# Designing a nanobody against a putative RNA methyltransferase

The target is the putative ribosomal RNA large subunit methyltransferase H from Thermoplasmata.

Target sequence: MKITIISLGKLKENYFKAAQEDYLRRIEKFVNIEIVECERILNLDRFDFVAVLDERGKQMSSLEFAEFIRKLEIEGKKVCFIIGGWSGLEENIRKRADGIISLSKFTFPYQLARMILLEQIYRAFTIIRGIDYHK

Starting nanobody, numbered sequentially rather than by an antibody scheme: QLQLVESGGGLVQPGGSLRLSCAASGFTISDSIMAWVRQPHGKGLEYIATIMSVISFKYYSDSVKGRFTISRDNAKNTLYLQMNSLKPEDTAMYYCARLAFSSFSLQLYKGQGTQVTVSS

In silico complex, binder last:
């Protein structure tokens, strides 16, 4: 399994970059993960499953999200998460998407949305591996 | 049942300080992304501070950065907002909110909130 996060925006502040690195170090213990920052998505053919993060998408419990991730892991899928909003995507990219997932009904700054996604991915793997991180 | 109870609001003069508390029950705050939001009278909600659960990371909106500090006491299961150098534009109803580990949603509780009024 490989997870790729495509973000249509860059982290602009050093404390966001440091937080991203901390999350990546934790997640990399479980799965191969990368973050790609770009202005335009050209091609999604290398991915087996594409999820767009958008407020209109399906809200999932952490257990449901962990089960979703577990199924993709068992199947050896290459998974892409797109941060940038549904309406900002070109039509061919929207047609390619396999699902829309909501982080929140409340609009977040795009840098914070990435941090929230990274935390939810980490939590999903702790659930899948049966790890109690003591909270 | 899940419950968030805000307290510590009041009337304060410009330049003053307040500390808001949010007592949580029915879940463990250290397992959740926690936030403070505010609603000035007759206006929409403003997102002001967030504390992450997995890493030591705090986010503040530009309107409060440098003046407000979000923190939590895990032993008391309580979230705090220390508000310094208060201004009249900080006058609002203040709410705590959580993004549950069991949900991708940041849930705003429609409980009482706590009123902060900054005026001379």
């Amino acid at each position: 399994m490989k997870i790729t996060i495509i973000s249509l925006g860059k982290l602009k502040e050093n404390y966001f970059k440091a937080a991203q690195e901390d999350y990546l170090r934790r997640i990399e213990k479980f799965v191969n993960i990368e973050i790609v920052e770009c202005e335009r998505i050209l091609n999604l053919d290398r991915f087996d499953f594409v999820a767009v993060l958008d407020e209109r998408g399906k809200q999932m419990s952490s257990l449901e999200f962990a089960e979703f991730i577990r199924k993709l892991e068992i199947e050896g899928k290459k998974v892409c998460f797109i941060i940038g909003g549904w309406s900002g995507l070109e039509e061919n990219i929207r047609k390619r998407a396999d699902g829309i997932i909501s982080l929140s009904k409340f609009t977040f700054p795009y840098q914070l949305a990435r941090m929230i996604l990274l935390e939810q991915i980490y939590r999903a793997f702790t659930i899948i591996r049966g790890i109690d991180y003591h909270k | 049942q899940l419950q968030l109870v805000e307290s510590g609001g009041g009337l304060v003069q410009p330049g003053g300080s307040l500390r808001l508390s949010c007592a949580a029950s029915g879940f463990t705050i250290s397992d959740s992304i926690m936030a403070w939001v505010r609603q000035p009278h007759g206006k929409g909600l403003e997102y002001i501070a967030t504390i992450m659960s997995v890493i030591s990371f705090k986010y503040y909106s530009d309107s409060v950065k440098g003046r407000f500090t979000i923190s939590r006491d895990n032993a008391k299961n309580t979230l705090y907002l220390q508000m310094n150098s208060l201004k009249p534009e900080d006058t609002a109803m203040y709410y705590c909110a959580r993004l549950a580990f069991s949900s991708f949603s940041l849930q705003l509780y429609k409980g009482q909130g706590t009123q902060v009024t900054v005026s001379s």

All structures and binding outcomes here are computed predictions, not experimental measurements.

## Round 1: F101->W

Is binding lost with F101->W? No, it is predicted to be preserved. This CDR3 phenylalanine rests against target S62 and R123, and its backbone hydrogen-bonds to that serine. Tryptophan keeps the backbone bond, packs against target E119, Q120 and R123, and adds a hydrogen bond to the glutamate. The new contacts bring no net benefit, so the starting design remains the baseline.

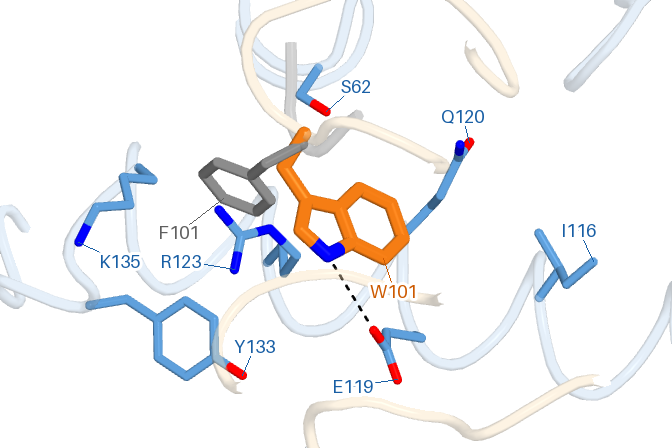
F101->W near target S62, E119, Q120 and R123, with the old side chain gray, the new one orange and target residues blue. These views use one predicted model apiece and draw its polar contacts as dashes; the text counts only contacts that most of the models share.

## Round 2: S30->Y

Is binding enhanced by S30->Y? No, the model has it diminished. Neither residue makes a lasting target contact from this CDR1 position. Elsewhere, some contacts form, but backbone hydrogen bonds from binder V54 to target E119 and from binder S102 to target S62 disappear. The larger ring may disturb the loops indirectly, and serine stays.

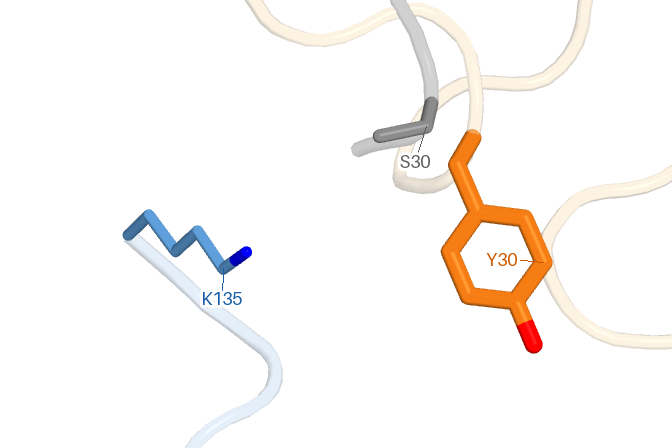
S30->Y, shown with target K135.

## Round 3: D31->S + A100->G

Is D31->S + A100->G worse at binding than the baseline? No, it is predicted to be better, and both mutations carry forward. In CDR1, serine retains aspartate's backbone hydrogen bond to target R123. In CDR3, glycine grazes target L103 and Q120, whereas alanine had no stable contact. Neighboring binder F101 trades target R123 for M60, S61 and F65. Removing a methyl group may let the loop settle differently, but this round cannot assign credit to either mutation.

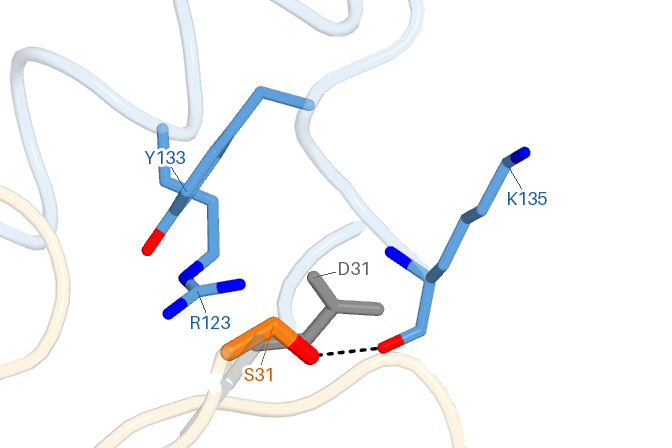
D31->S beside target R123, Y133 and K135.

## Round 4: Y59->L

Is binding lost with Y59->L? Yes, predicted binding declines, so tyrosine stays. Just beyond CDR2, both side chains touch target F16, P109 and L112. Binder F101 gains contacts, while binder I33, T50 and L99 each lose some hydrophobic packing. A broad aromatic ring probably fills this patch better than leucine, even with the same partners.

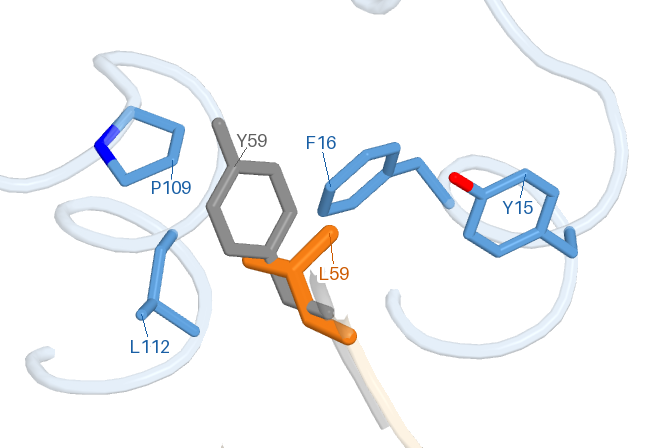
Y59->L beside target Y15, F16, P109 and L112.

## Round 5: Y59->G + G100->Y

Does Y59->G + G100->Y enhance binding? No, predicted binding is greatly diminished, and the pair is dropped. The model cannot place this variant reliably, so its contacts are unknown. Stripping the ring away from target F16, P109 and L112 could be costly, as could adding bulk near target L103 and Q120. Either or both may be responsible.

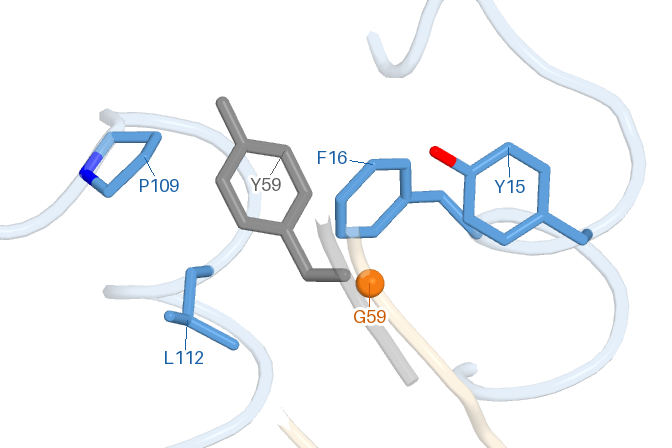
Y59->G, shown with target Y15, F16, P109 and L112.

## Round 6: L99->W

Is the L99->W variant a worse binder than the baseline? No, it is computed to be equivalent. In CDR3, tryptophan keeps leucine's contact with target F108 and also reaches target I116. Binder I33 loses that same isoleucine, and other CDR3 contacts shift. Packing seems redistributed rather than improved, and leucine is retained.

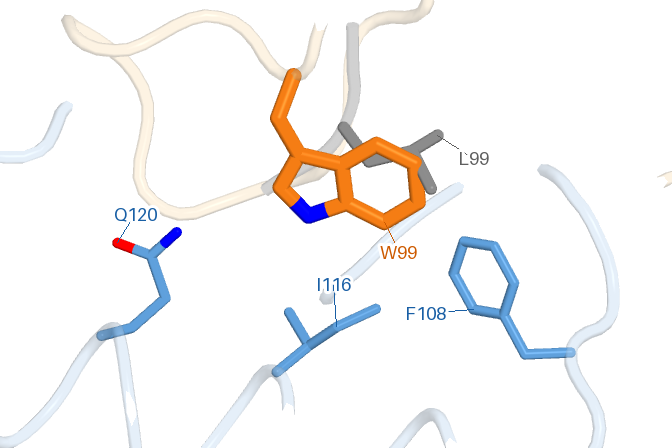
L99->W near target F108, I116 and Q120.

## Round 7: S102->D

Is binding lost with S102->D? No, a gain is predicted, and this becomes the baseline. The CDR3 serine used its backbone to hydrogen-bond with target S62. Aspartate bonds to both the backbone and side chain of that residue and lies against target S61 and S62. Carboxylates suit the exposed amides at the start of a helix, which may explain the gain. Binder T28 and S31 also form bonds to the target backbone at K135 and Y133, although CDR2 gives up bonds to target E119.

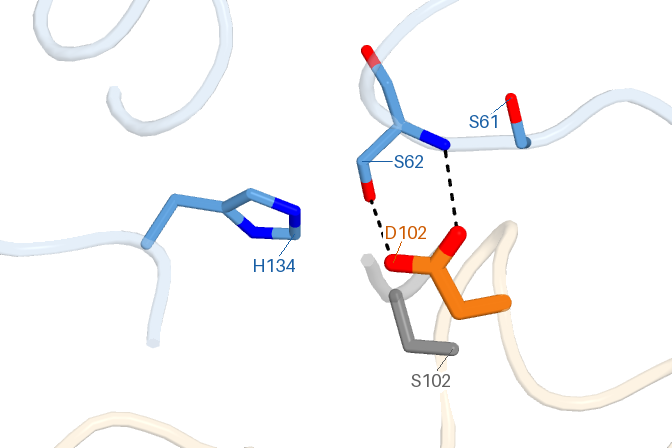
S102->D beside target S61, S62 and H134.

## Round 8: V54->L

Is binding enhanced by V54->L? Yes, the model has it enhanced, and leucine joins the baseline. This CDR2 valine sits among target Y23, R26 and Y122, with a backbone hydrogen bond to the arginine. Leucine keeps all of this and extends to target Y133, though binder I55 loses touch with target R26. The extra carbon plausibly fills this tyrosine-lined pocket more completely.

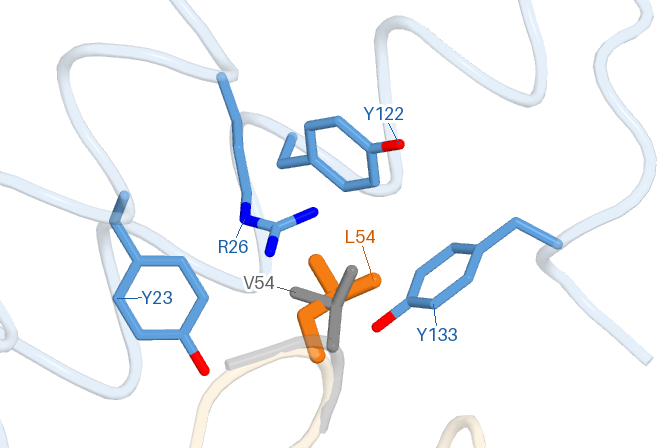
V54->L among target Y23, R26, Y122 and Y133.

## Round 9: L54->F

Is L54->F worse at binding than the baseline? Yes, it is predicted to be worse, so leucine stays. Phenylalanine still meets target R26, Y122 and Y133, but loses target Y23 and the backbone bond to the arginine. A rigid, flat ring apparently cannot sit where the branched chain does.

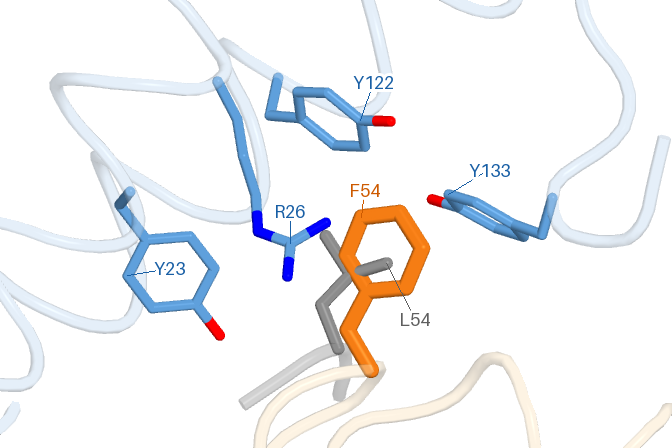
L54->F among target Y23, R26, Y122 and Y133.

## Round 10: S103->G

Does S103->G cost any binding? Yes, computed binding declines, and serine is kept. This CDR3 serine leans on target S104, while glycine holds no lasting contact. The backbone pairing of binder F101 with target L103 also goes, as does binder Y47's contact with target P109. Glycine may leave this stretch of loop too flexible.

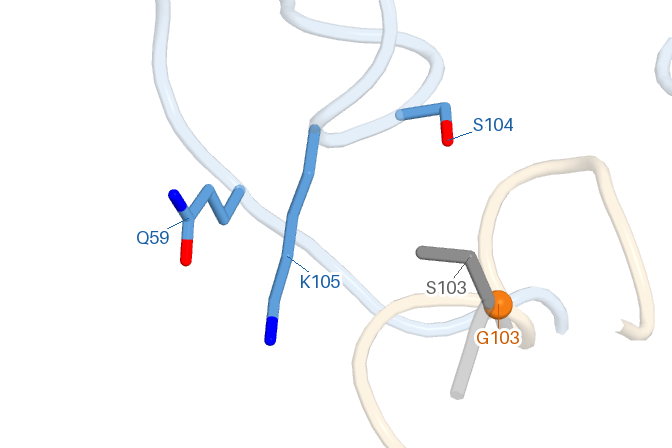
S103->G near target Q59, S104 and K105.

## Round 11: G100->S

Is binding enhanced by G100->S? No, it is predicted to be sharply diminished. Glycine lightly brushes target L103, S104, I116 and Q120, whereas serine has no consistent partner. Distant contacts change too: binder K65 gains a salt bridge to target E13, and binder T28 loses its backbone bond to target K135. This suggests that even a small side chain here shifts the whole nanobody. Glycine stays.

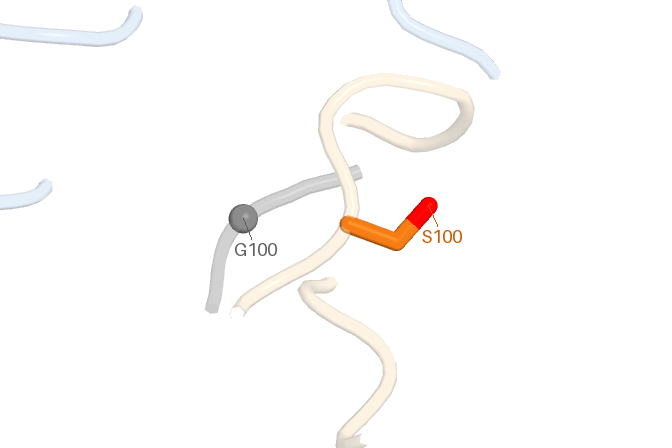
G100->S, with the old binder overlaid on the new pose and no target residue near enough to draw.

## Round 12: F27->Y

Does F27->Y bind worse than the baseline? Yes, far worse in the prediction, and it is dropped. Both CDR1 rings only skim target K135, so direct contacts do not explain the result. The hydroxyl may reshape the loop: binder T28 loses its backbone bond to target K135, and binder R98 approaches the like-charged target R123.

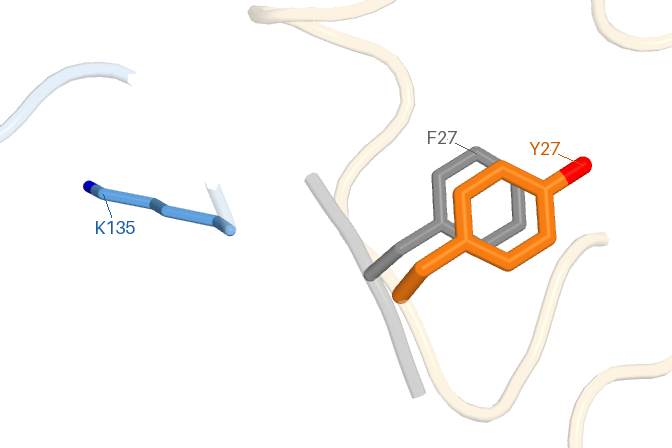
F27->Y beside target K135.

## Round 13: S31->T + Y59->W

Is binding lost with S31->T + Y59->W? No, it is expected to be preserved. Threonine reproduces serine's hydrogen bonds to target R123 and Y133. Tryptophan covers target F16 and P109 as tyrosine does, and adds target L112. Together these conservative changes seem tolerated, but neither is carried forward.

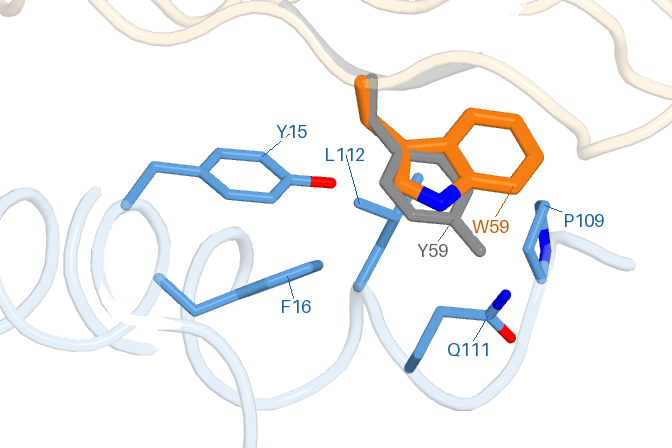
Y59->W near target Y15, F16, P109, Q111 and L112.

## Round 14: L54->Y

Does L54->Y enhance binding? No, modelled binding is diminished, and leucine remains. Like phenylalanine, tyrosine touches target R26, Y122 and Y133 while giving up target Y23 and the backbone bond to the arginine. The shared pattern suggests that ring shape, more than the hydroxyl, is the problem.

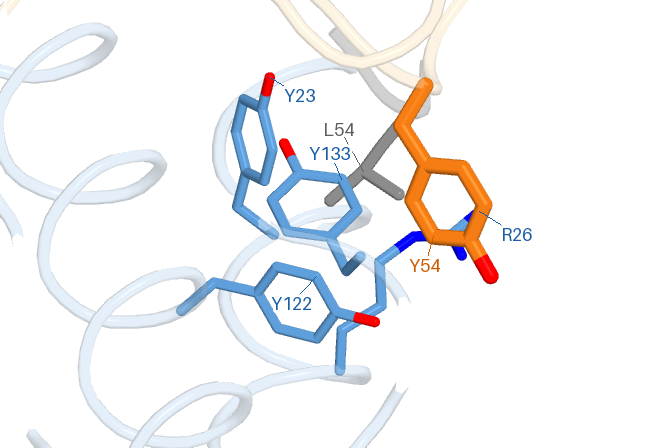
L54->Y among target Y23, R26, Y122 and Y133.

## Round 15: L54->E + F101->D

Is L54->E + F101->D worse at binding than the baseline? Yes, it is predicted to be much worse, and is discarded. Glutamate forms a salt bridge with target R26 but loses leucine's packing against target Y23 and Y122. Binder F101 had nestled among target M60, S61, F65, I101, L103 and Q120, with backbone bonds to the last two. Aspartate merely grazes target S62, H134 and K135. A salt bridge probably cannot repay so much lost packing, though each mutation's share is unknown.

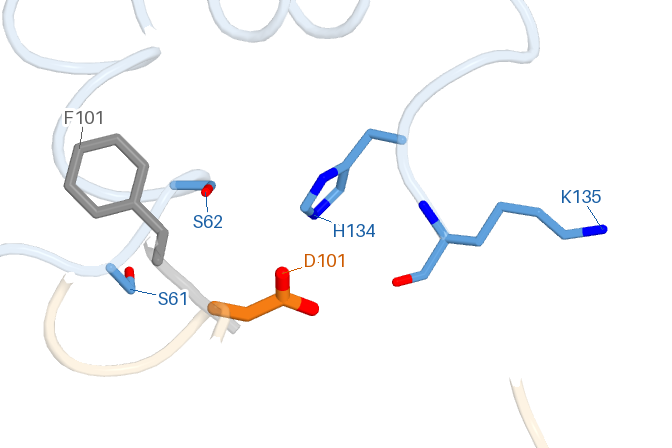
F101->D near target S61, S62, H134 and K135, with the old binder overlaid on the new pose.

## Round 16: I33->T

Is binding lost with I33->T? No, the model has it preserved. At the end of CDR1, isoleucine presses against target I116 and E119, while threonine hardly reaches the glutamate. Binder M52 picks up target I116, which may compensate. With no advantage to threonine, the baseline is unchanged.

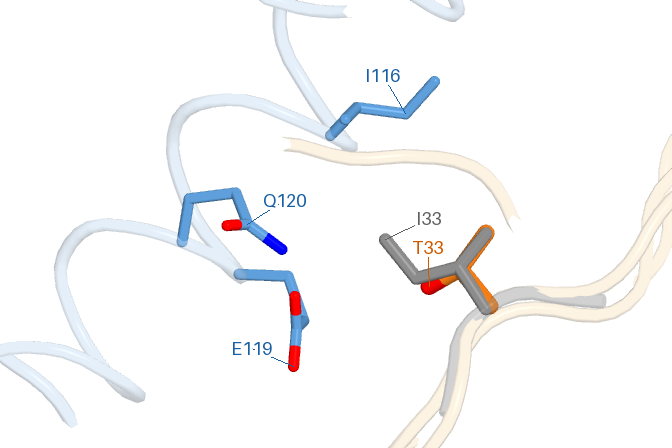
I33->T near target I116, E119 and Q120.

## Round 17: D102->Y

Is binding enhanced by D102->Y? No, predicted binding falls steeply, so aspartate stays. Tyrosine rests on target S61 and forfeits aspartate's hydrogen bonds to target S62. Next door, binder F101 loses its backbone pairing with target L103. The small polar anchor appears to support the surrounding loop as well.

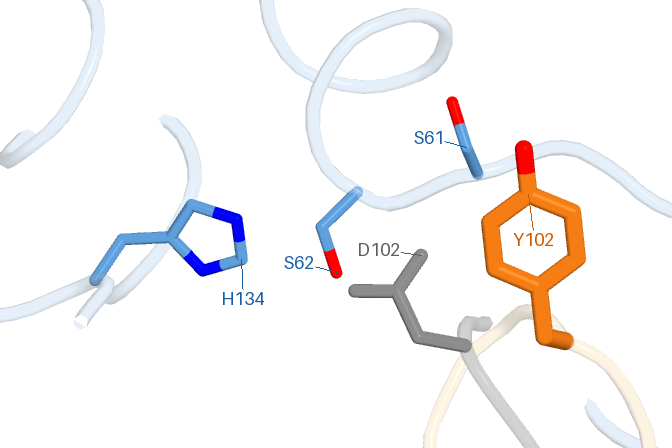
D102->Y beside target S61, S62 and H134.

## Round 18: S31->E + D102->E

Does S31->E + D102->E bind worse than the baseline? Yes, it is computed to be far worse, and neither mutation is kept. Binder E102 preserves aspartate's bonds to target S62. Binder E31 keeps the backbone bond to target R123 but leaves target Y133 for K135, which binder T28 no longer holds. The contacts hint at trouble in CDR1, but the longer side chain at 102 cannot be ruled out.

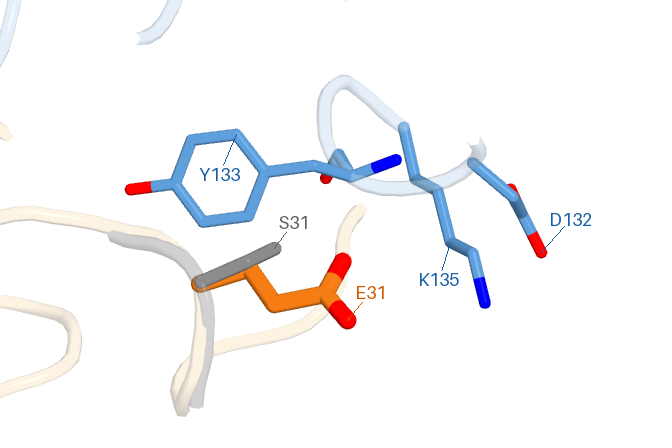
S31->E near target D132, Y133 and K135.

## What this target wants from a binder

The best design is the baseline reached in round 8, carrying D31->S + V54->L + A100->G + S102->D. It is predicted to bind far better than the start, with a confidently modelled interface.

Final sequence: QLQLVESGGGLVQPGGSLRLSCAASGFTISSSIMAWVRQPHGKGLEYIATIMSLISFKYYSDSVKGRFTISRDNAKNTLYLQMNSLKPEDTAMYYCARLGFDSFSLQLYKGQGTQVTVSS

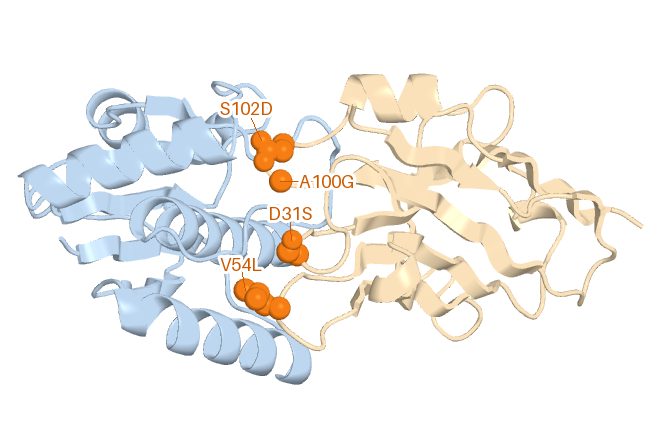
The final complex, with the target pale blue, the binder pale orange and side chains that differ from the start as orange spheres.

In CDR3, the predictions favor glycine at 100, an aromatic ring at 101 against target M60, F65 and L103, aspartate at 102 bonding to target S62, and serine at 103. In and around CDR2, they favor leucine at 54 among target Y23, R26, Y122 and Y133, and an aromatic residue at 59 over target F16 and P109. In CDR1, they favor a small hydroxyl-bearing residue at 31, which together with binder T28 holds the target's C-terminal backbone. Binder positions 33 and 99 look more forgiving.

The predictions argue against rings at binder position 54, tyrosine at 27, 30 or 102, a side chain at 100, glycine at 103, and paired acidic replacements at 54 and 101 or glutamates at 31 and 102. Overall, they favor side chains that fit their sites and preserve the backbone hydrogen bonds nearby over those that simply add bulk or charge.